Student: The target is an MmcQ/YjbR family DNA-binding protein from Agromyces.

Target sequence: MAVIDDVQALGAELERSYHATVRGRLKFRVGQMVYVAFSLDQRVMGFAFPKEERAALVAGNPRKFQMPSDSDLRFNWVHADLVALEPAEARELVVDAWRMVVPAKISRAYDLAHPAGPQ

Starting nanobody, numbered sequentially along the chain: EVQLLESGGGEVQPGGSLRLSCAASGFTLSDFMNSWYRQAPGKQREWVSTILFSGRTYYAESVKGRFTISRDNAKNTLYLQMSSLRAEDTAVYYCAAFRKAGDGSNLISYWGQGTLVTVKP

A model of the two together, with the target as the first chain:
């Protein structure tokens, strides 16, 4: 069961990433792009995700994921219920959302510094 | 230049196993989110599984526990290990790769030509 504290540090630690608060809602940004945002009650995490894949993700995992609002359908964006996620799952979704908004060379440098296994 | 090539399809008895491969060329597969889709004759294309950058996987309910998606970054190849195959798994299987374009909300998508899996009665 994930909570905002499980992911909050990543929003400031990932390269080019910083926190912003807009009308009481925490957001993670790279430049002008928001790649993670939380609801006011901090139960819902919105995050960057390919819009062509999100309906399938939601349909296969409806307890975890929900479609965004109608006004956000044009963006690469999807919602997760944090309590339905494991903490590691929530952190992985945040890092992958960040990969969506940085150049590939930045995300590759992160992967080299955080290897998945031995070479 | 850019290509996804599926292989490993064939005929199998119910309860059998197959491993599908999808070799990528002209781009690095791990820079993309990767998915398997399938299409039975006369049916709409159906999502099967997705592997994220992190390696976290998601599956359609109909294949959970029977199919495993994986990626070998050194070989630039995506896999789908299928077990406990059933007649309803008969379809052409496609791999796909997705990435955000560098200018914002546009998505780059690459698709393979497919490999046929037939589960015999």
């Amino acid at each position: 069961m994930a909570v905002i504290d499980d992911v909050q540090a990543l929003g400031a630690e990932l390269e080019r990433s910083y926190h912003a608060t807009v009308r009481g809602r925490l957001k993670f940004r790279v430049g002008q792009m928001v790649y993670v945002a939380f609801s006011l009650d901090q139960r819902v995490m919105g995050f960057a995700f390919p819009k062509e894949e999100r309906a399938a993700l939601v349909a296969g995992n409806p307890r975890k994921f929900q479609m965004p609002s109608d006004s956000d359908l044009r963006f690469n964006w999807v919602h997760a219920d944090l309590v339905a996620l494991e903490p590691a799952e929530a952190r992985e979704l945040v890092v992958d959302a960040w990969r969506m908004v940085v150049p590939a060379k930045i995300s590759r440098a992160y992967d080299l510094a955080h290897p998945a296994g031995p070479q | 230049e850019v290509q996804l090539l599926e292989s490993g399809g064939g005929e199998v008895q119910p309860g059998g196993s197959l491993r599908l491969s999808c070799a990528a060329s002209g781009f690095t597969l791990s820079d993309f989110m990767n998915s398997w889709y399938r299409q039975a004759p006369g049916k709409q294309r159906e999502w099967v599984s997705t592997i994220l950058f992190s390696g976290r996987t998601y599956y359609a309910e109909s294949v959970k526990g029977r199919f495993t998606i994986s990626r070998d970054n050194a070989k630039n190849t995506l896999y789908l290990q299928m077990s406990s195959l059933r007649a309803e798994d008969t379809a052409v299987y496609y791999c796909a790769a997705f990435r955000k374009a560098g200018d914002g909300s546009n998505l780059i998508s690459y698709w393979g030509q497919g490999t046929l899996v037939t589960v015999k009665p």

All structures and binding outcomes here are computed predictions rather than measurements.

Is the Asp31Ser/Ser54Met variant expected to keep, gain or lose binding?

Tutor: Likely to keep it. In CDR2, Met54 gives up serine's hydrogen bonds to target Asp96 but lies against target Glu92 and Gly117, which may compensate. Binder position 31 makes little contact either way. The starting design remains the template, the best so far, on which each round builds.

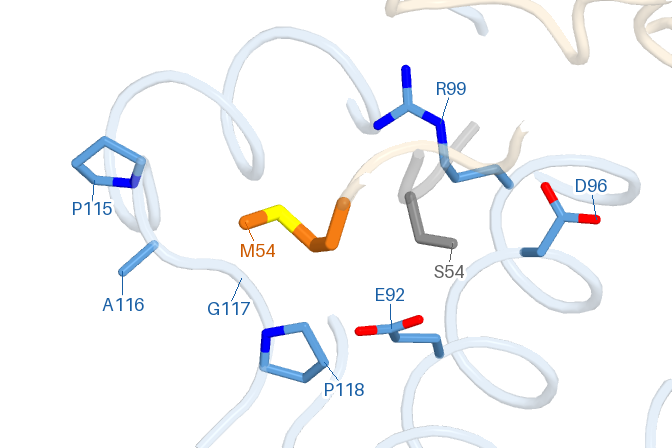
Ser54Met near target Glu92, Asp96 and Gly117, with the old side chain gray, the new one orange and target residues blue. Each close-up shows one of several predicted models, with close polar atoms joined by dashes; the text follows the consensus of the predictions, so the two can differ.

Student: Is the binder predicted to be worse after Thr50Arg/Ser105Thr?

Tutor: No, it is predicted to bind better. In CDR2, Thr50's hydrogen bond to target Glu53 becomes a salt bridge, so a positive charge plausibly suits this acidic patch. Binder position 105 loses its faint contacts, and Ser54 its hydrogen bonds to target Asp96. Neither mutation is tested alone, and both enter the template.

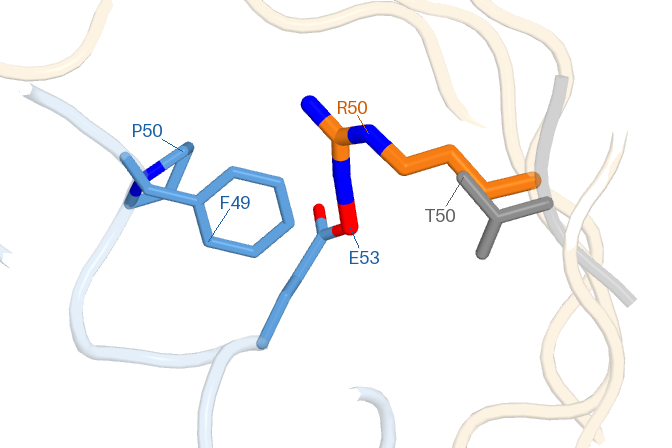
Thr50Arg beside target Phe49, Pro50 and Glu53.

Student: Does Arg56Ser bind more tightly than the template in the model?

Tutor: No, predicted binding is weaker. Binder Arg56 rests against target Glu89 and forms a salt bridge with Glu92 on the same helix. Serine still hydrogen-bonds to that Glu92, suggesting that arginine's charge and reach matter.

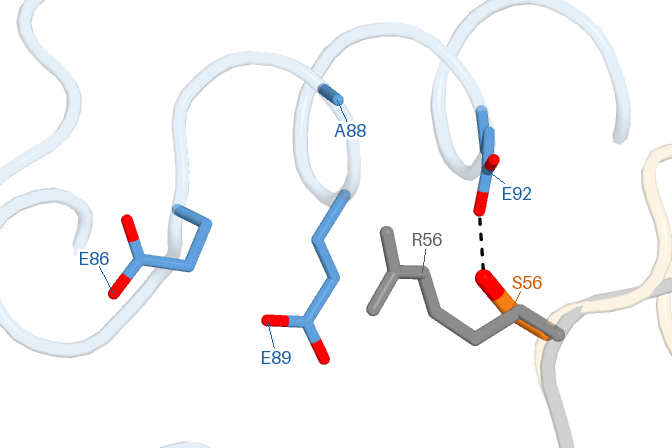
Arg56Ser near target Glu89 and Glu92.

Student: Is predicted binding gained or reduced with Leu52Gly/Arg56Ser?

Tutor: Greatly reduced, by prediction. The variant cannot be placed reliably, so its contacts are unknown. Since Arg56Ser alone costs less, removing binder Leu52 from against target Asp96 probably adds damage, perhaps also by loosening CDR2.

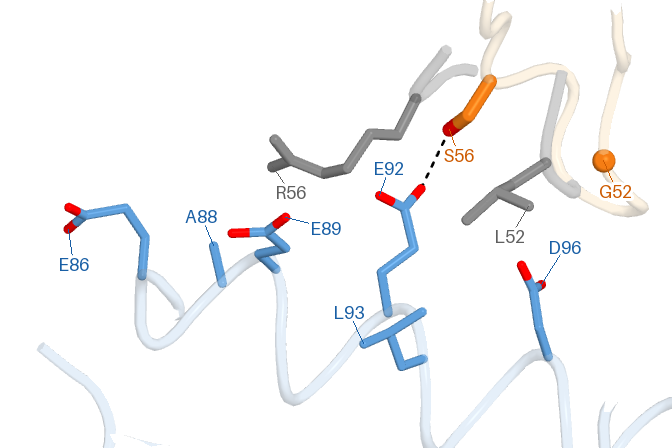
Leu52Gly/Arg56Ser with target Glu89, Glu92, Leu93 and Asp96.

Student: Should I expect Arg99Lys/Lys100Ala to keep, gain or lose binding?

Tutor: Expect a large gain. In CDR3, Arg99 contacts target Ala104 and Ser107, whereas lysine hydrogen-bonds to the backbone of target Arg99 and Val102. Binder Ala100 gives up lysine's bond to target Asn76, pairs backbone to backbone with target Met100 and touches target Val101. Binder Gly104 now bonds to that Asn76. The loop seems to seat more closely, and the pair joins the template.

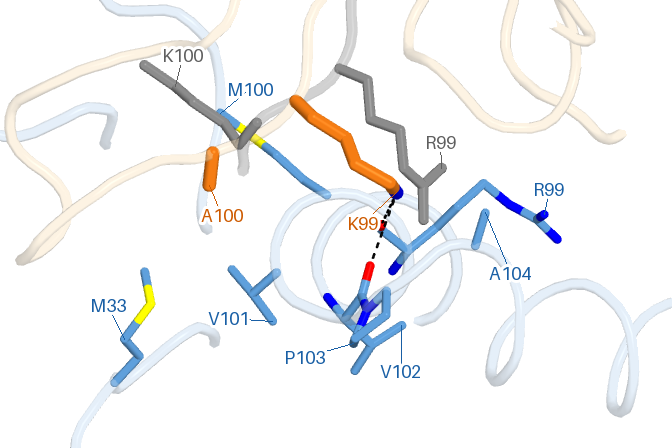
Arg99Lys/Lys100Ala along target Arg99 through Ala104.

Student: Does Arg56Ile/Tyr59His make a worse binder in the predictions?

Tutor: Yes, it is modelled as far worse. Binder Ile56 touches target Glu92 but cannot form a salt bridge, echoing the serine result. Binder His59 also loses tyrosine's glancing contact with target Gly60 and Asn61, so the blame may be shared.

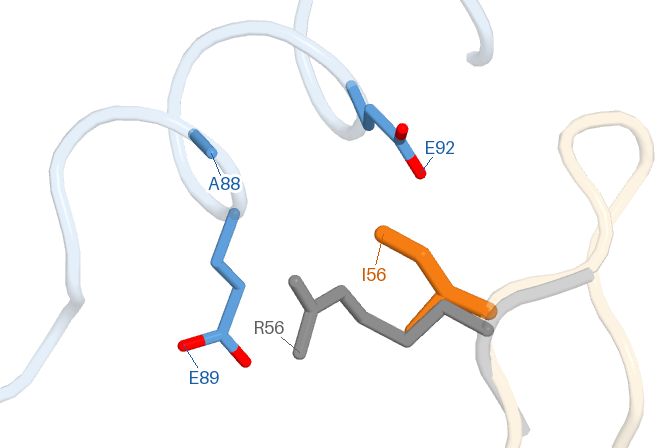
Arg56Ile beside target Ala88, Glu89 and Glu92.

Student: Is Leu52Ile expected to bind more tightly than the template?

Tutor: No, computed binding is much weaker. Both side chains sit against target Glu92 and Asp96, and although binder Leu107 loses contact with target Met100, the contacts do not explain so large a drop.

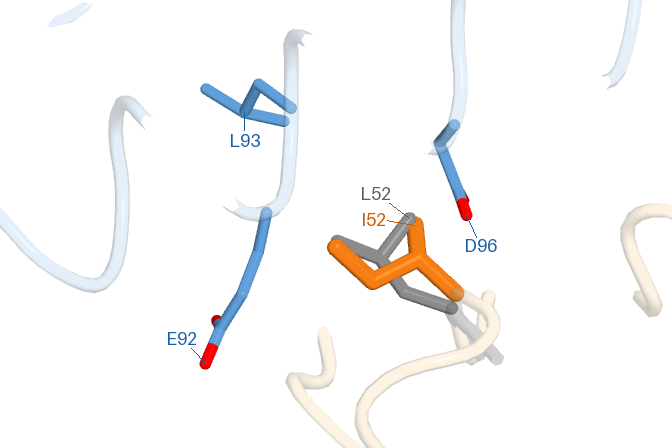
Leu52Ile near target Glu92, Leu93 and Asp96.

Student: Does Arg50Thr/Asn106Asp raise or reduce predicted binding?

Tutor: It is predicted to reduce it. Binder Arg50 here touches target Phe49 and forms salt bridges with target Glu53 and Asp96, while threonine offers only a hydrogen bond to that Glu53. Binder position 106 keeps its backbone bond to target Asn76, making the lost arginine the likelier cause.

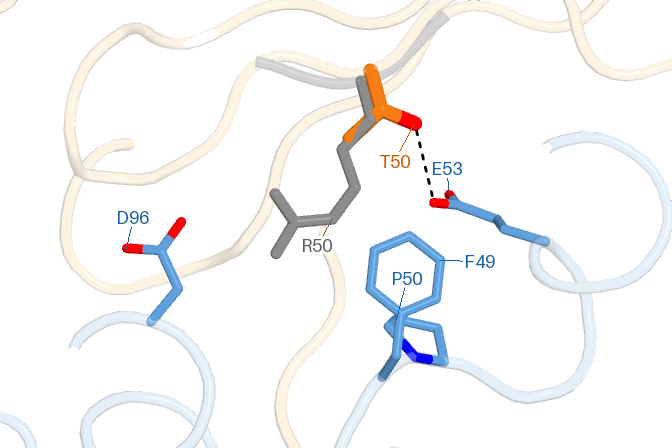
Arg50Thr with target Phe49, Glu53 and Asp96.

Student: Would Ala100Ile/Gly102Tyr be expected to keep, gain or lose binding?

Tutor: A loss is expected. Binder Ile100 retains the backbone bond to target Met100 but no longer touches target Val101, and binder Tyr102 finds no stable partner. The added bulk may disturb how CDR3 sits.

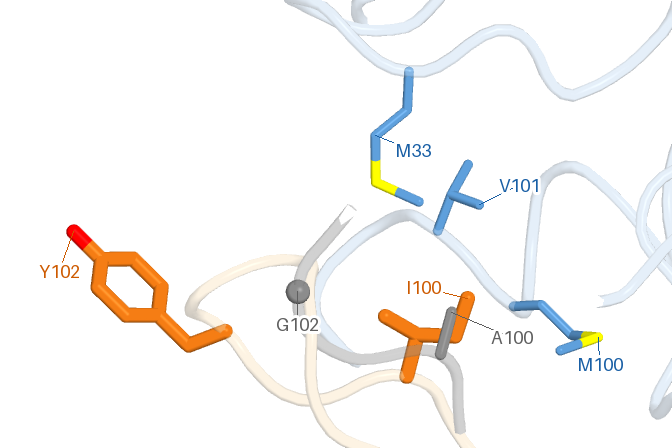
Ala100Ile/Gly102Tyr near target Met33, Met100 and Val101.

Student: Is Ser35Arg/Phe53His modelled as worse than the template?

Tutor: Yes, predicted binding is far worse. In the template, Ser35 hydrogen-bonds to target Glu53, and Phe53 lies against target Arg99 and Asp111. Arginine might crowd serine's place, but with no dependable placement of the variant, that is conjecture.

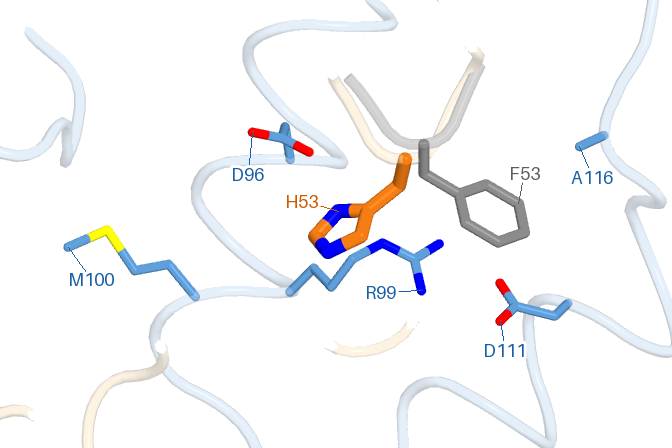
Phe53His, laid onto the earlier design's pose, near target Asp96, Arg99 and Asp111.

Student: Does Gly104Leu tighten predicted binding?

Tutor: Yes, it is predicted to bind more tightly. Leucine keeps glycine's backbone bonds to target Asn76 and adds contact with target Ala48, Phe75 and Trp77. Covering this hydrophobic patch apparently outweighs the contacts lost by binder Thr105 and Asn106. The template takes up Leu104.

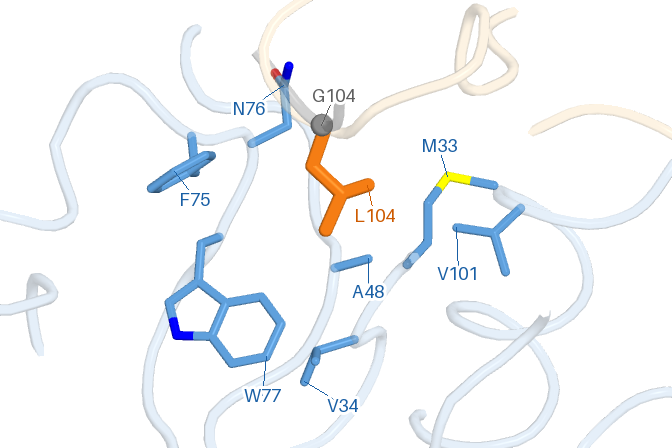
Gly104Leu among target Ala48, Phe75, Asn76 and Trp77.

Student: Is modelled binding gained or reduced with Leu104Trp/Thr105Gln?

Tutor: Reduced, in the model. Tryptophan keeps the bonds to target Asn76 but leaves target Phe75 and Trp77 for target Met33, Met100 and Val101. Binder position 105 touches target Phe75 either way, so leucine's shape may simply fit better.

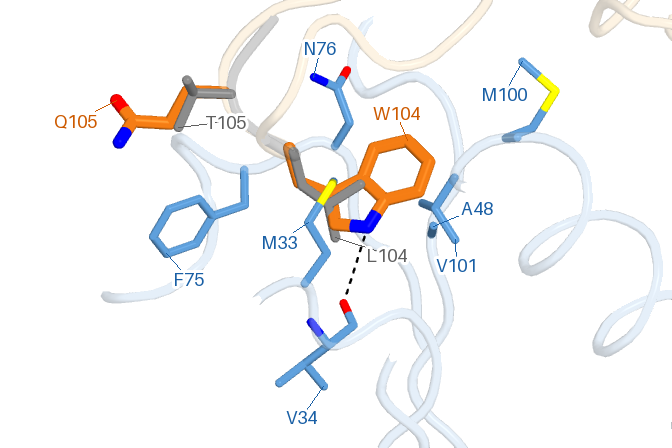
Leu104Trp/Thr105Gln with target Met33, Phe75, Asn76 and Met100.

Student: What is the expectation for Tyr58Met/Lys99Gln: binding kept, gained or lost?

Tutor: A heavy loss is expected. Binder Tyr58 lies against target Leu57, Phe65 and Leu93 and hydrogen-bonds to target Glu89, whereas methionine reaches only target Phe49 and Leu57. Binder Gln99 also loses lysine's bonds to the target backbone. Either change could be responsible.

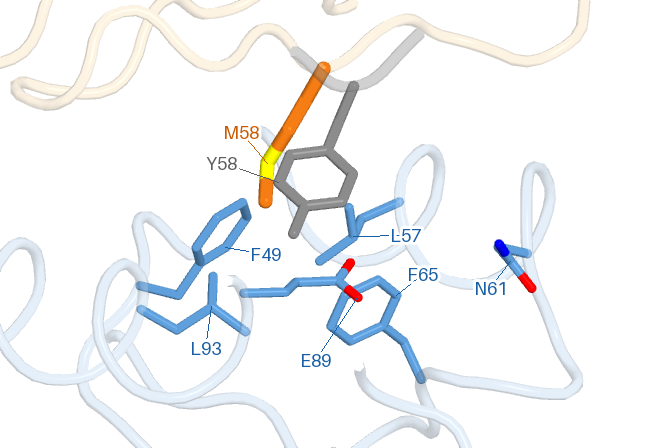
Tyr58Met near target Phe49, Leu57, Phe65 and Glu89.

Student: Is the binder computed to be worse after Arg50Thr/Thr105Glu?

Tutor: Yes, the prediction is much worse. Binder position 50 again trades contact with target Phe49 and Asp96 for a hydrogen bond to target Glu53. Binder Glu105 adds contacts with target Lys51 and Arg74, but these apparently cannot compensate.

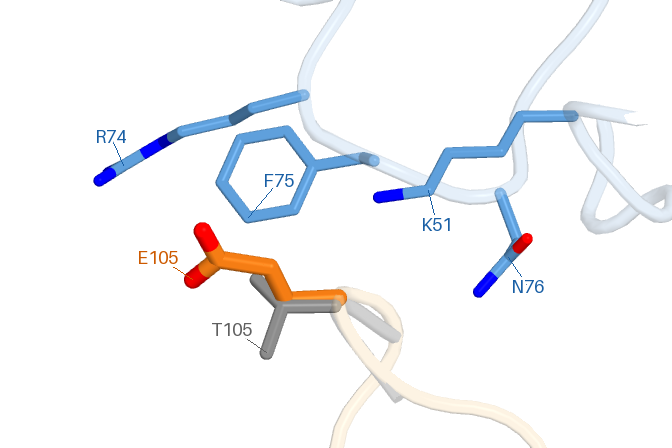
Thr105Glu beside target Lys51, Arg74 and Phe75.

Student: Is tighter binding predicted for Tyr58Ser/Asn106Ser?

Tutor: No, far weaker binding is predicted. Binder Ser58 makes no lasting contact, vacating tyrosine's hydrophobic patch and its bond to target Glu89. Binder Ser106 gains a backbone bond to target Asn76, which points to the missing ring as the main cost.

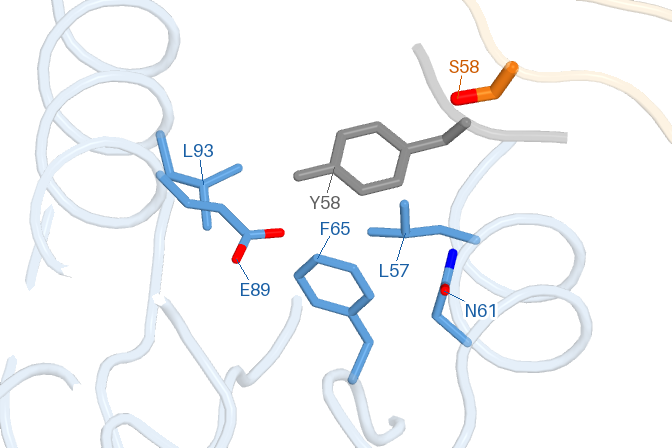
Tyr58Ser with target Leu57, Phe65, Glu89 and Leu93.

Student: With Arg56Thr/Ala100Met, is computed binding gained or reduced?

Tutor: It is computed to fall. The new methionine keeps alanine's contacts and also reaches target Ala48 and Asn76, but binder Thr56 replaces the salt bridge to target Glu92 with a hydrogen bond. That resembles Arg56Ser and leaves methionine's own effect unresolved.

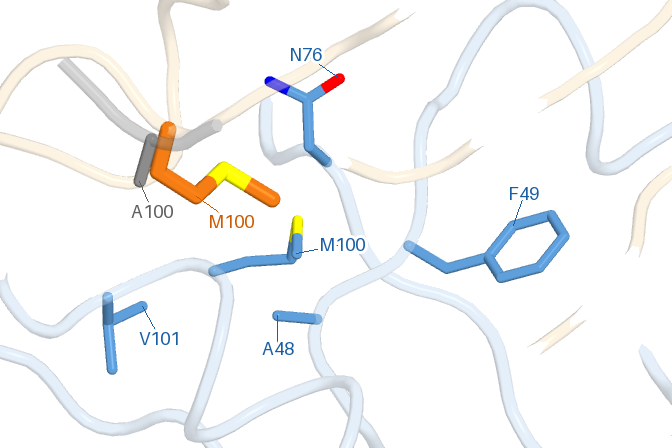
Ala100Met among target Ala48, Asn76, Met100 and Val101.

Student: Is Leu52Arg predicted to keep, gain or lose binding?

Tutor: It is predicted to lose a great deal. Arginine forms salt bridges with target Glu92 and Asp96 but gives up leucine's packing there and on target Leu93. Together with the isoleucine result, this suggests that shape matters more here than complementary charge.

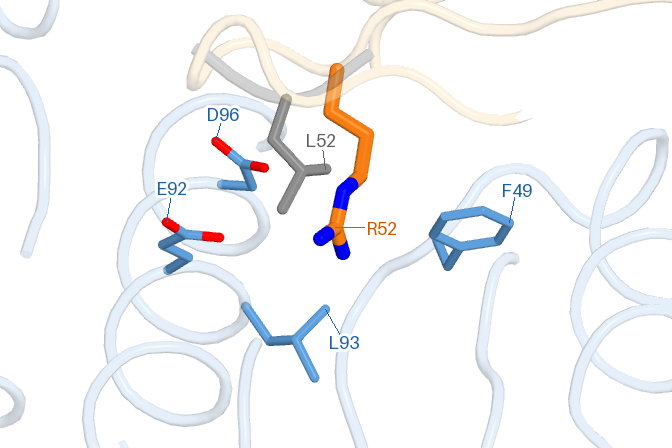
Leu52Arg near target Glu92, Leu93 and Asp96.

Student: Does the model make Arg50Met/Phe53Ala a worse binder?

Tutor: Yes, it predicts a far worse one. Binder Met50 touches target Phe49 and Leu57 but has no charge to pair with target Asp96. Binder Ala53 still meets target Arg99, yet loses target Asp111 and the backbone bond to that Asp96. Both mutations may contribute.

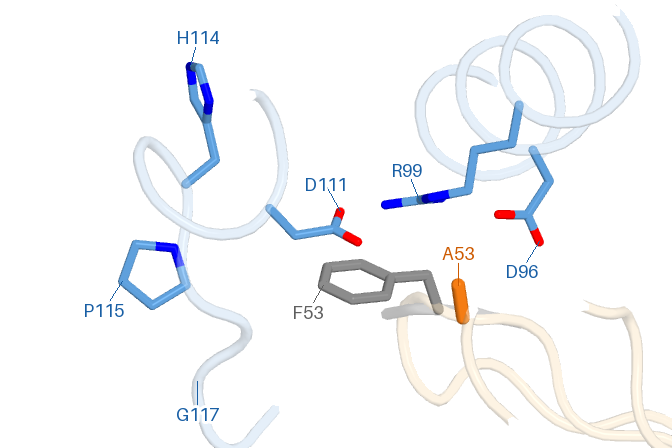
Phe53Ala beside target Asp96, Arg99 and Asp111.

Student: Does Ser54Val/Tyr58Met bind more tightly than the template, by prediction?

Tutor: No, modelled binding is much weaker. Binder Val54 touches target Gly117 in place of serine's hydrogen bond to target Glu92, and binder Met58 only grazes target Leu57 and Leu93. Since an earlier round tolerates replacing binder Ser54, the lost tyrosine is the stronger suspect.

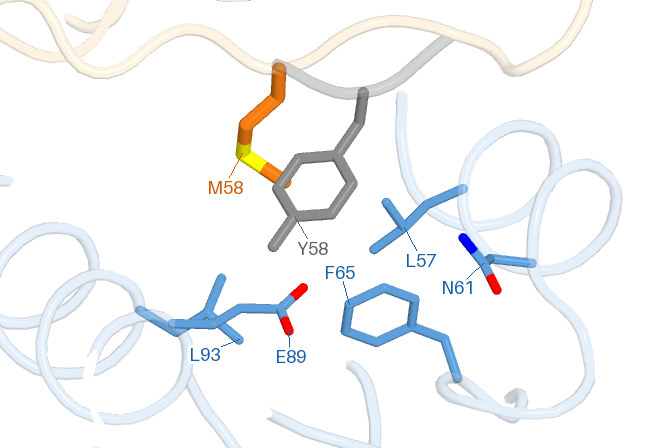
Tyr58Met with target Leu57, Phe65, Glu89 and Leu93.

Student: Which design comes out best overall?

Tutor: The one carrying Thr50Arg/Arg99Lys/Lys100Ala/Gly104Leu/Ser105Thr, which has a confidently modelled interface and is predicted to bind far better than the start.

Its sequence: EVQLLESGGGEVQPGGSLRLSCAASGFTLSDFMNSWYRQAPGKQREWVSRILFSGRTYYAESVKGRFTISRDNAKNTLYLQMSSLRAEDTAVYYCAAFKAAGDLTNLISYWGQGTLVTVKP

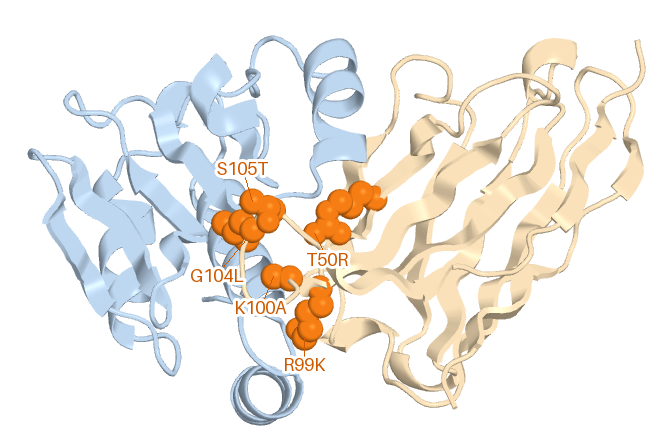
The final complex, with the target pale blue, the binder pale orange and side chains that differ from the start as orange spheres.

Student: What does this target want from a binder?

Tutor: In CDR2, the predictions favor arginines at 50 and 56, facing the target's acidic Glu53, Asp96 and Glu92. They also favor leucine at 52, and tyrosine at 58, whose ring covers hydrophobic residues while it bonds to target Glu89. Binder Ser35, Tyr37 and Trp47 supply hydrogen bonds to target Glu53, though none is tested alone.

In CDR3, they favor Lys99 bonding to the target backbone, paired with a small Ala100, and Leu104 on the patch formed by target Ala48, Phe75 and Trp77.

They disfavor variants that neutralize either arginine, remove the ring at binder position 53 or 58, or replace Leu52, even with isoleucine, although much of this evidence comes from paired mutations. Extra bulk or another salt bridge is no guarantee: the predictions favor side chains that fit their site while preserving the contacts around them.